# Reading a nanobody's interface with a DUF2384 protein

The target is a DUF2384 domain-containing protein from Parvibium lacunae, possibly just one domain of it. Its site combines helical surfaces, neighboring loops and the hydrophobic end of the chain.

Target sequence: MRSSNLHQSMSDPIDMQEGTLMDAISILKNEYPGDEAWVNYLSVFADNLDAQDDKSQYLAVIPDKQLAAILAVKMGKNATIWFSSPCSALEKRTPKDVFENEPMGGRVLRTLLMRMPI

Starting nanobody: QVQLQESGGGLVQTGGSLRLSCKASGRTSGLDGMAWSRQAPGKQREFVASIRLSDGITYYSGSVKGRFTVSRDNAKETVYLQMNDLKPEDSAVYYCAAERWVMIGGIFELYFYWGRGTQVTVSS

The predicted pose of the binder on its target:
Amino acid sequence: MRSSNLHQSMSDPIDMQEGTLMDAISILKNEYPGDEAWVNYLSVFADNLDAQDDKSQYLAVIPDKQLAAILAVKMGKNATIWFSSPCSALEKRTPKDVFENEPMGGRVLRTLLMRMPI
Amino acid sequence: QVQLQESGGGLVQTGGSLRLSCKASGRTSGLDGMAWSRQAPGKQREFVASIRLSDGITYYSGSVKGRFTVSRDNAKETVYLQMNDLKPEDSAVYYCAAERWVMIGGIFELYFYWGRGTQVTVSS
Repeated sequence: MRSSNLHQSMSDPIDMQEGTLMDAISILKNEYPGDEAWVNYLSVFADNLDAQDDKSQYLAVIPDKQLAAILAVKMGKNATIWFSSPCSALEKRTPKDVFENEPMGGRVLRTLLMRMPI
Repeated sequence: QVQLQESGGGLVQTGGSLRLSCKASGRTSGLDGMAWSRQAPGKQREFVASIRLSDGITYYSGSVKGRFTVSRDNAKETVYLQMNDLKPEDSAVYYCAAERWVMIGGIFELYFYWGRGTQVTVSS
């Protein structure tokens, strides 16, 4: 079952089948491209940091400043909803649970975000 | 369920301009963003530019900022990349991408779609 889901390219939808869901967090963790890559990723959005919403509103739900900032830019008000909702790309765990309880869970979320086309 | 078709690639001299198009078809309502990435031989794919479809806000990589412009035509569900002052370093296959986020049965779903790419070659 798991080997049949080798189609894990960036061109594939994250509309997951059974086998892909069971390995997603390990794949995202192991394929984290590194902290330098993360810094470069954030720099794309630095000029467009949106001050419309109070940053304390996002930090109340998303307890990491970089993650809160990038999610606010990418998702707007959906950022806190996403962080608190089960997500198929994370084996139906919430990003909050992965961040707080998964060993090196921050890398998992960073890798997922850096794989998004936008 | 979403297909992306790039066009407008070709051969151009240094300093020249090209305009790429990406037409989205299929279940295109509710797309949240569209983007351009590129990949040169022997290099990793890199982000070029994106547009958030809800409000039209654009983002650019540092290597193209000031030279490239991403825009959209909502009536045709087409995104454009205007590339000016082209350099040999801009030679690559350019890929269009799209994303959608949707809540289904309490699960937050993320969908990504990629085109097959269009070649841009900038000659000295």

Every structure here, like every effect on binding, is computed rather than measured. Residues are numbered sequentially along each chain, not by an antibody scheme. Each design is made from, and compared with, the best so far, called the parent. Mutated residues always belong to the nanobody, and the residues they contact belong to the target.

## CDR3 and the Pro86 loop

Phe108 lies against the target's Ile81 and Trp82 and forms a backbone hydrogen bond with Pro86, while Tyr111 has no steady contact. How does Phe108→Lys/Tyr111→Gln fare against the parent?

Prediction: It fares worse. Lys108 hydrogen-bonds to Asn78, but the old contacts vanish and the pose shifts. A charged chain probably covers this hydrophobic patch poorly, though the two mutations cannot be separated.

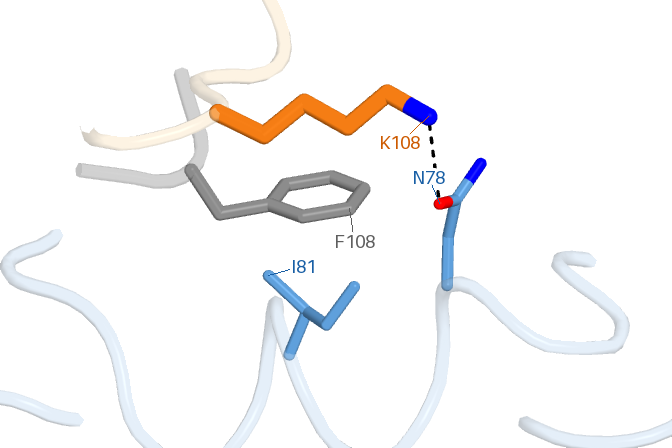
Phe108→Lys near Asn78 and Ile81, with the old binder laid onto the new pose; in close-ups the old side chain is gray, the new one orange and the target blue. Here and below, any dashes link polar atoms that lie close in one sampled model; a bond that most other predictions lack is treated as absent in the text.

Ile107 rests on the target's Pro86 and Cys87. What happens to binding with Ile107→Val?

Prediction: It is roughly unchanged, so the parent stays. Val107 keeps both contacts and also meets Ser88. A slightly smaller aliphatic group seems to serve equally well.

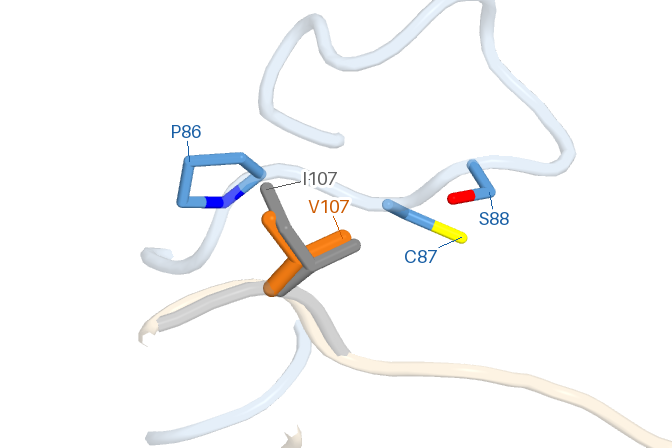
Ile107→Val beside Pro86, Cys87 and Ser88.

Gly106 grazes the target's Pro86, Phe108 covers Ile81 and Trp82, and Glu109 hydrogen-bonds to Ser88. Is binding tighter or looser after Gly106→Trp/Phe108→Ser/Glu109→Thr?

Prediction: Looser. In a shifted pose, Trp106 only brushes the surface and Thr109 retains a bond to Ser88. Ser108 makes backbone bonds with Pro86 and Ser88, but these may not compensate for the missing ring.

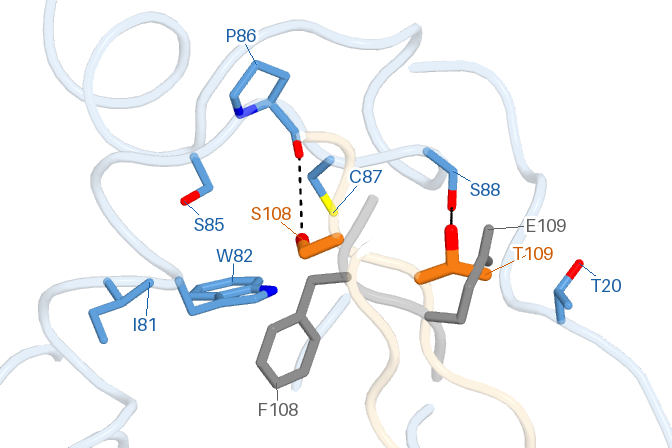
Phe108→Ser/Glu109→Thr near Ile81, Trp82, Pro86 and Ser88.

## The helices and the C-terminal tail

In CDR2, Tyr59 sits against the target's Phe45, Asn48 and Val73. In CDR3, Glu99 touches the terminal Ile118 and Glu109 bonds to Ser88. Is Tyr59→His/Glu99→Leu/Glu109→Leu good or bad for binding?

Prediction: Very bad. His59 keeps its neighbors and adds a hydrogen bond to Asn48, and Leu99 still touches Ile118. Leu109, however, cannot make a side-chain bond to Ser88, and the pose shifts. That lost bond may contribute, but no single mutation can be blamed.

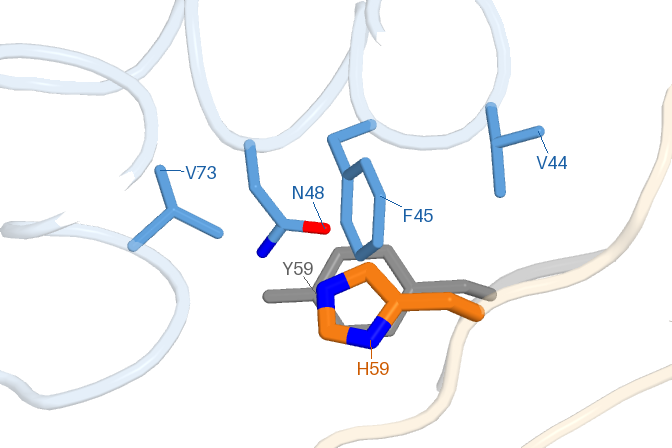
Tyr59→His among Val44, Phe45, Asn48 and Val73.

Ala98 makes only glancing contact with the target's Pro117. Would Ala98→Ile be preferred over the parent?

Prediction: No, the parent binds better. Ile98 finds no steady partner, and the contacts do little to explain the drop. Perhaps the branched side chain disturbs the base of CDR3.

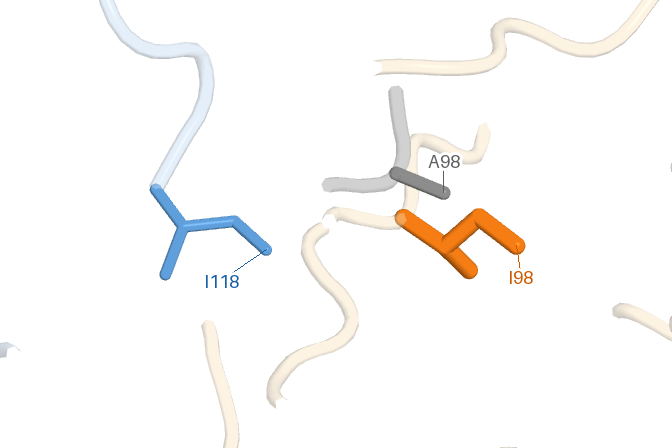
Ala98→Ile near Ile118.

Arg52, in CDR2, hydrogen-bonds to the backbone of the target's Val73. How does Arg52→Gly compare with the parent?

Prediction: It fares far worse, and the nanobody can no longer be placed reliably on the target. Arginine's long side chain can donate hydrogen bonds to exposed carbonyls near the end of a helix, so glycine probably removes an anchor.

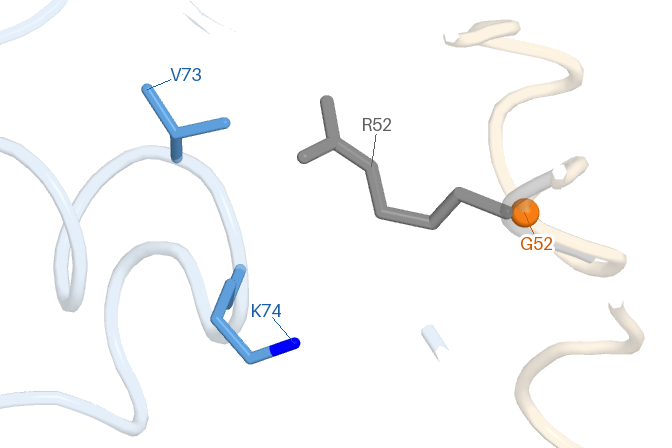
Arg52→Gly near Val73 and Lys74, with the variant laid onto the parent's pose.

Ser50 nestles against the target's Ile118. What does Ser50→Asn do to binding?

Prediction: Binding gets weaker. Asn50 still touches Ile118, but the pose shifts and the nanobody's Phe108 loses Ile81. The larger amide may crowd the target's tail, with effects that spread across the interface.

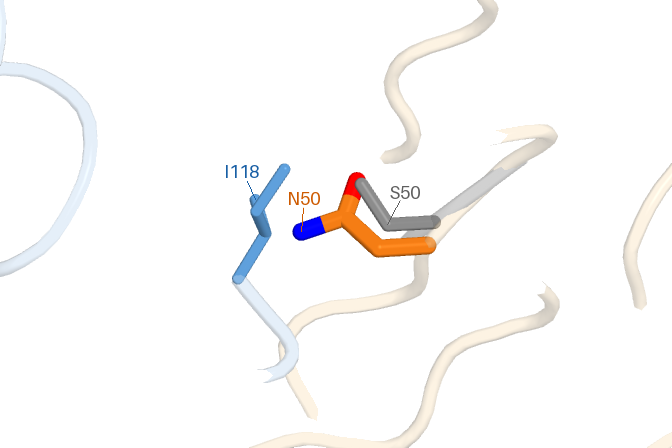
Ser50→Asn beside Ile118.

Thr58 uses its backbone to hydrogen-bond to the target's Asn48. Does Thr58→Phe make binding tighter or looser?

Prediction: Neither, really, and the parent is kept. Phe58 only skims Asn48, without the bond. Apparently that bond is dispensable and the ring finds little to do.

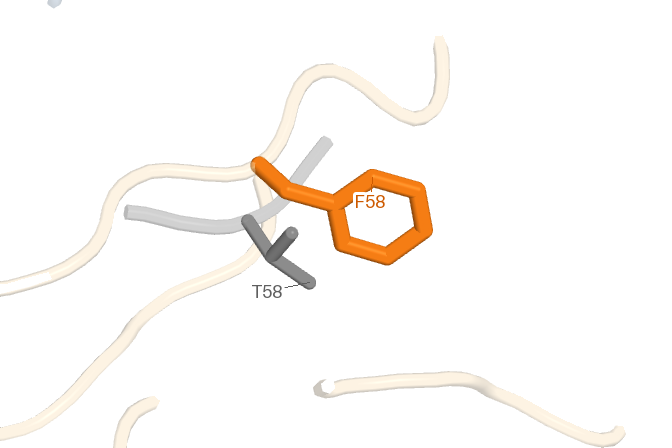
Thr58→Phe, with no target residue close enough to be drawn.

Ala35, in CDR1, also contacts the target's Ile118. Is Ala35→Glu good or bad for binding?

Prediction: Very bad, and no dependable pose emerges. Glutamate would bring bulk and negative charge up against a hydrophobic side chain, and possibly near the chain's terminal carboxylate. Either could account for the loss.

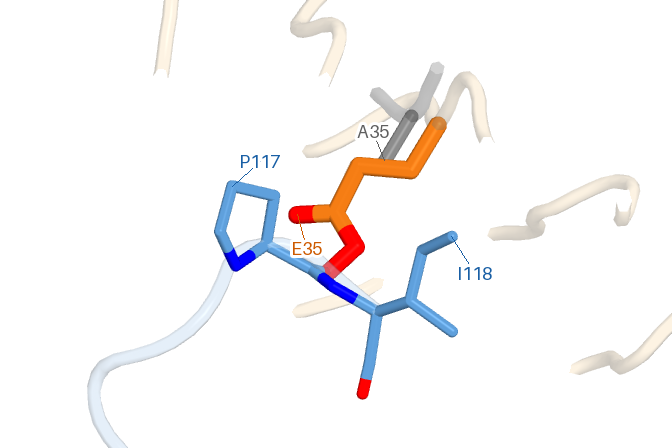
Ala35→Glu near Pro117 and Ile118.

Thr58 has its backbone bond to the target's Asn48, and Phe112 spans Met116 and Pro117. Would Thr58→Tyr/Phe112→Leu engage the target better than the parent?

Prediction: No, the parent binds better. Tyr58 merely grazes Asn48, and Leu112 keeps Pro117 but loses Met116. The pose shifts, and the nanobody's Phe108 leaves Ile81. Since position 58 tolerates phenylalanine, the reduced coverage at 112 is the likelier cause.

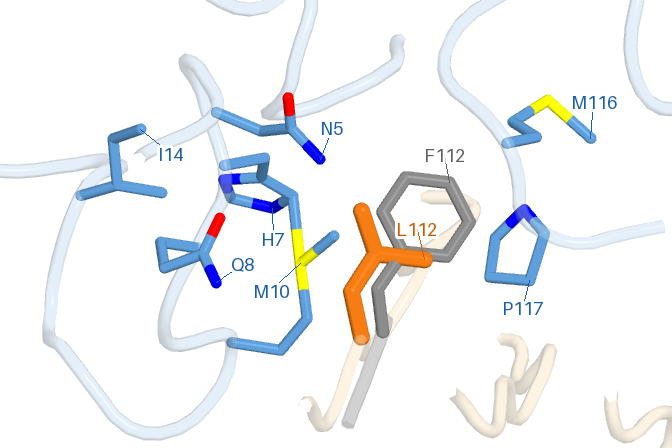
Phe112→Leu near Met116, Pro117 and the target's N-terminal segment.

## The surface from Lys74 to Trp82 and its neighbors

Leu110 touches the target's Met116. How does Leu110→Phe fare against the parent?

Prediction: It fares better and becomes the new parent. Phe110 keeps Met116, reaches Trp82 and forms backbone hydrogen bonds with Ser11. This mutation is made alone, so the gain is its own. The broader ring probably bridges hydrophobic residues that leucine cannot span.

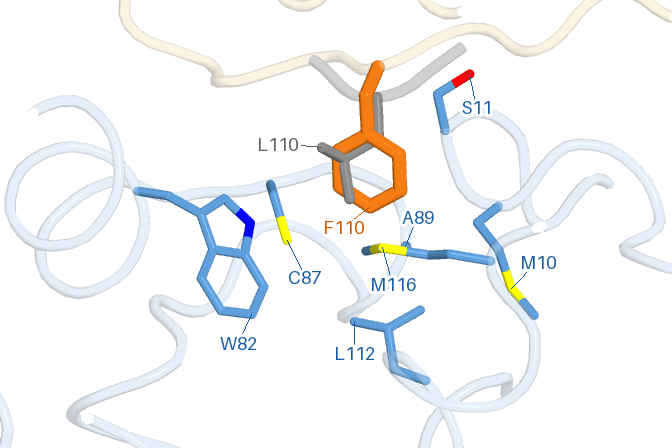
Leu110→Phe among Ser11, Trp82 and Met116.

In this parent, Thr58 bonds to the target's Asn48, Glu99 touches Ile118, and Ile107 meets Pro86, Cys87 and Lys92. What happens to binding with Thr58→Ala/Glu99→Arg/Ile107→Leu?

Prediction: It improves, and all three mutations carry forward. Ala58 gives up its bond, while Leu107 keeps the same partners. Arg99 stays against Ile118 and hydrogen-bonds to the backbones of Lys74 and Ile118, despite the nearby positive charge of Lys74. Elsewhere, the nanobody's Glu109 gains a bond to the Ser88 backbone, and its Trp101 and Phe108 lose Met75. Arginine's new bonds are a plausible source of the gain, but no design isolates them.

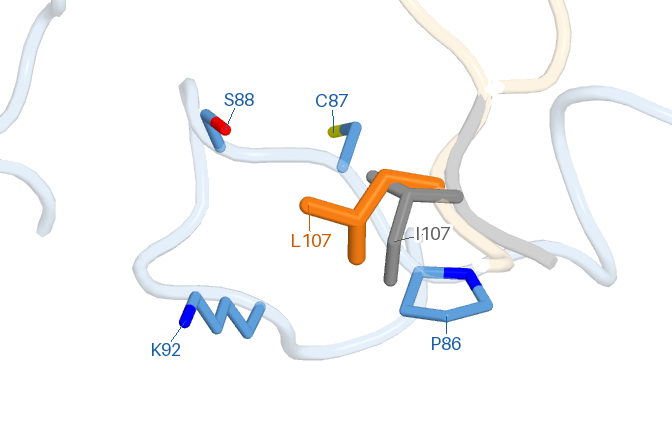
Ile107→Leu beside Pro86, Cys87, Ser88 and Lys92.

Arg52 now bonds to the backbones of the target's Ala72 and Val73 and leans on Gly76. Ser50 lightly touches Ile118, as Met103 does Ile81 and Ser85. Is binding tighter or looser after Ser50→Thr/Arg52→Thr/Met103→Arg?

Prediction: Much looser. Thr50 remains marginal, Arg103 bonds to Ser85, and Thr52 has no steady contact. The pose shifts, and although some contacts appear elsewhere, the nanobody's Tyr59 and Arg99 lose their bonds to Val73 and Ile118, respectively. As with glycine at 52, the missing arginine is a likely cause.

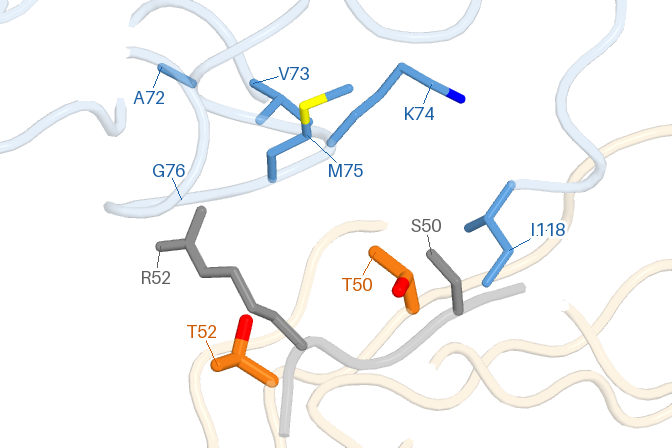
Ser50→Thr/Arg52→Thr near Ala72, Val73, Gly76 and Ile118.

Trp101 lies against the target's Asn78. Is Trp101→His good or bad for binding?

Prediction: Neither, so tryptophan stays. His101 makes only faint contact with Asn78, suggesting that the large ring contributes little in this parent.

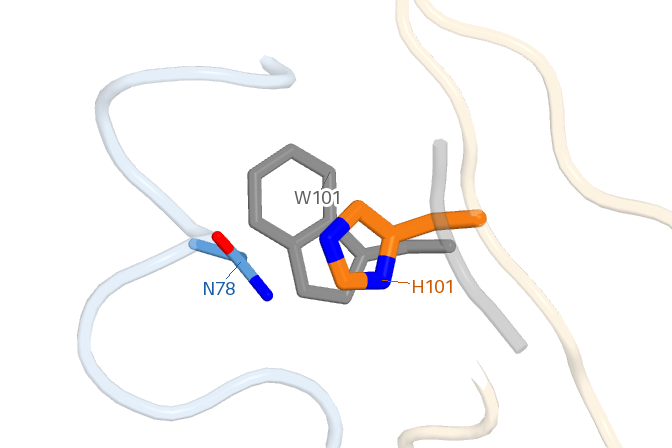
Trp101→His beside Asn78.

Ser54 has no steady partner, and Ala97 now just brushes the target's Ile118. Would Ser54→Glu/Ala97→Leu be preferred over the parent?

Prediction: Yes, it binds better and becomes the parent. Glu54 rests against Lys77, Leu97 settles on Pro117, and the nanobody's Asp32 gains a hydrogen bond to Asn78. Glutamate may benefit from the lysine's charge, although no salt bridge appears, and leucine may fill space beside the tail. Either or both could be responsible.

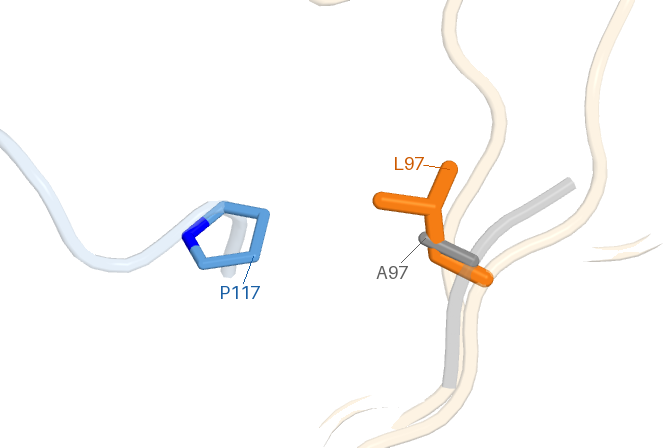
Ala97→Leu beside Pro117.

Arg52 holds the backbones of the target's Ala72 and Val73. Phe108 contacts Asn78, Ile81, Trp82 and Ser85, and Tyr111 now hydrogen-bonds to His7. How does Arg52→Ile/Phe108→Leu/Tyr111→Phe compare with the parent?

Prediction: It fares worse. Ile52 touches Met75 but lacks arginine's bonds, Leu108 loses Asn78 and Ile81, and Phe111 leaves His7. The pose shifts, and the nanobody's Asp32 and Glu54 lose their partners. Hydrophobic contact alone seems a poor substitute for these interactions, though the blame cannot be divided.

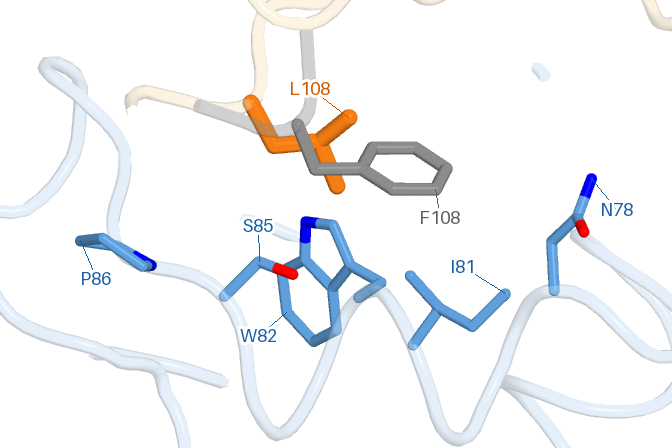
Phe108→Leu near Asn78, Ile81, Trp82, Ser85 and Pro86.

## What the target wants from a binder

The best design carries Ser54→Glu/Thr58→Ala/Ala97→Leu/Glu99→Arg/Ile107→Leu/Leu110→Phe. It is predicted to bind far better than the starting nanobody, with a confidently modelled interface.

Final nanobody: QVQLQESGGGLVQTGGSLRLSCKASGRTSGLDGMAWSRQAPGKQREFVASIRLEDGIAYYSGSVKGRFTVSRDNAKETVYLQMNDLKPEDSAVYYCLARRWVMIGGLFEFYFYWGRGTQVTVSS

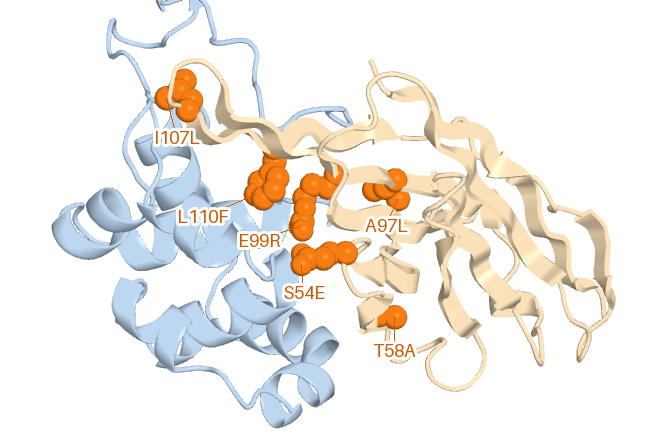
The final complex, with the target pale blue, the binder pale orange and the side chains that differ from the start as orange spheres.

The predictions favor aromatic coverage from CDR3: Phe108 on the target's Ile81 and Trp82, Phe110 on Met75, Trp82 and Met116, and Phe112 on the tail. Of these, only Phe110 is tested alone. Beside the target's Ile118, they favor the nanobody's small Ala35 and Ser50, while Leu97 against Pro117 belongs to an improved pair.

Among polar contacts, the clearest predicted need is Arg52, reaching the target backbone at Ala72 and Val73. Arg99 and Glu54 are favored within their combinations. The best design also retains Tyr59 against the target's helices, Glu109 bonded to Ser88, and the untested framework contacts of Phe47 with Val44 and Lys65 with Asp47.

Positions 58, 101 and 107 appear tolerant, though only aliphatic residues are tried at 107. The predictions argue against replacing Arg52, placing an acid at 35, enlarging 50 or 98, or giving up the rings at 108 and 112. A new hydrogen bond does not by itself ensure a predicted gain: several designs acquire one and still fall behind.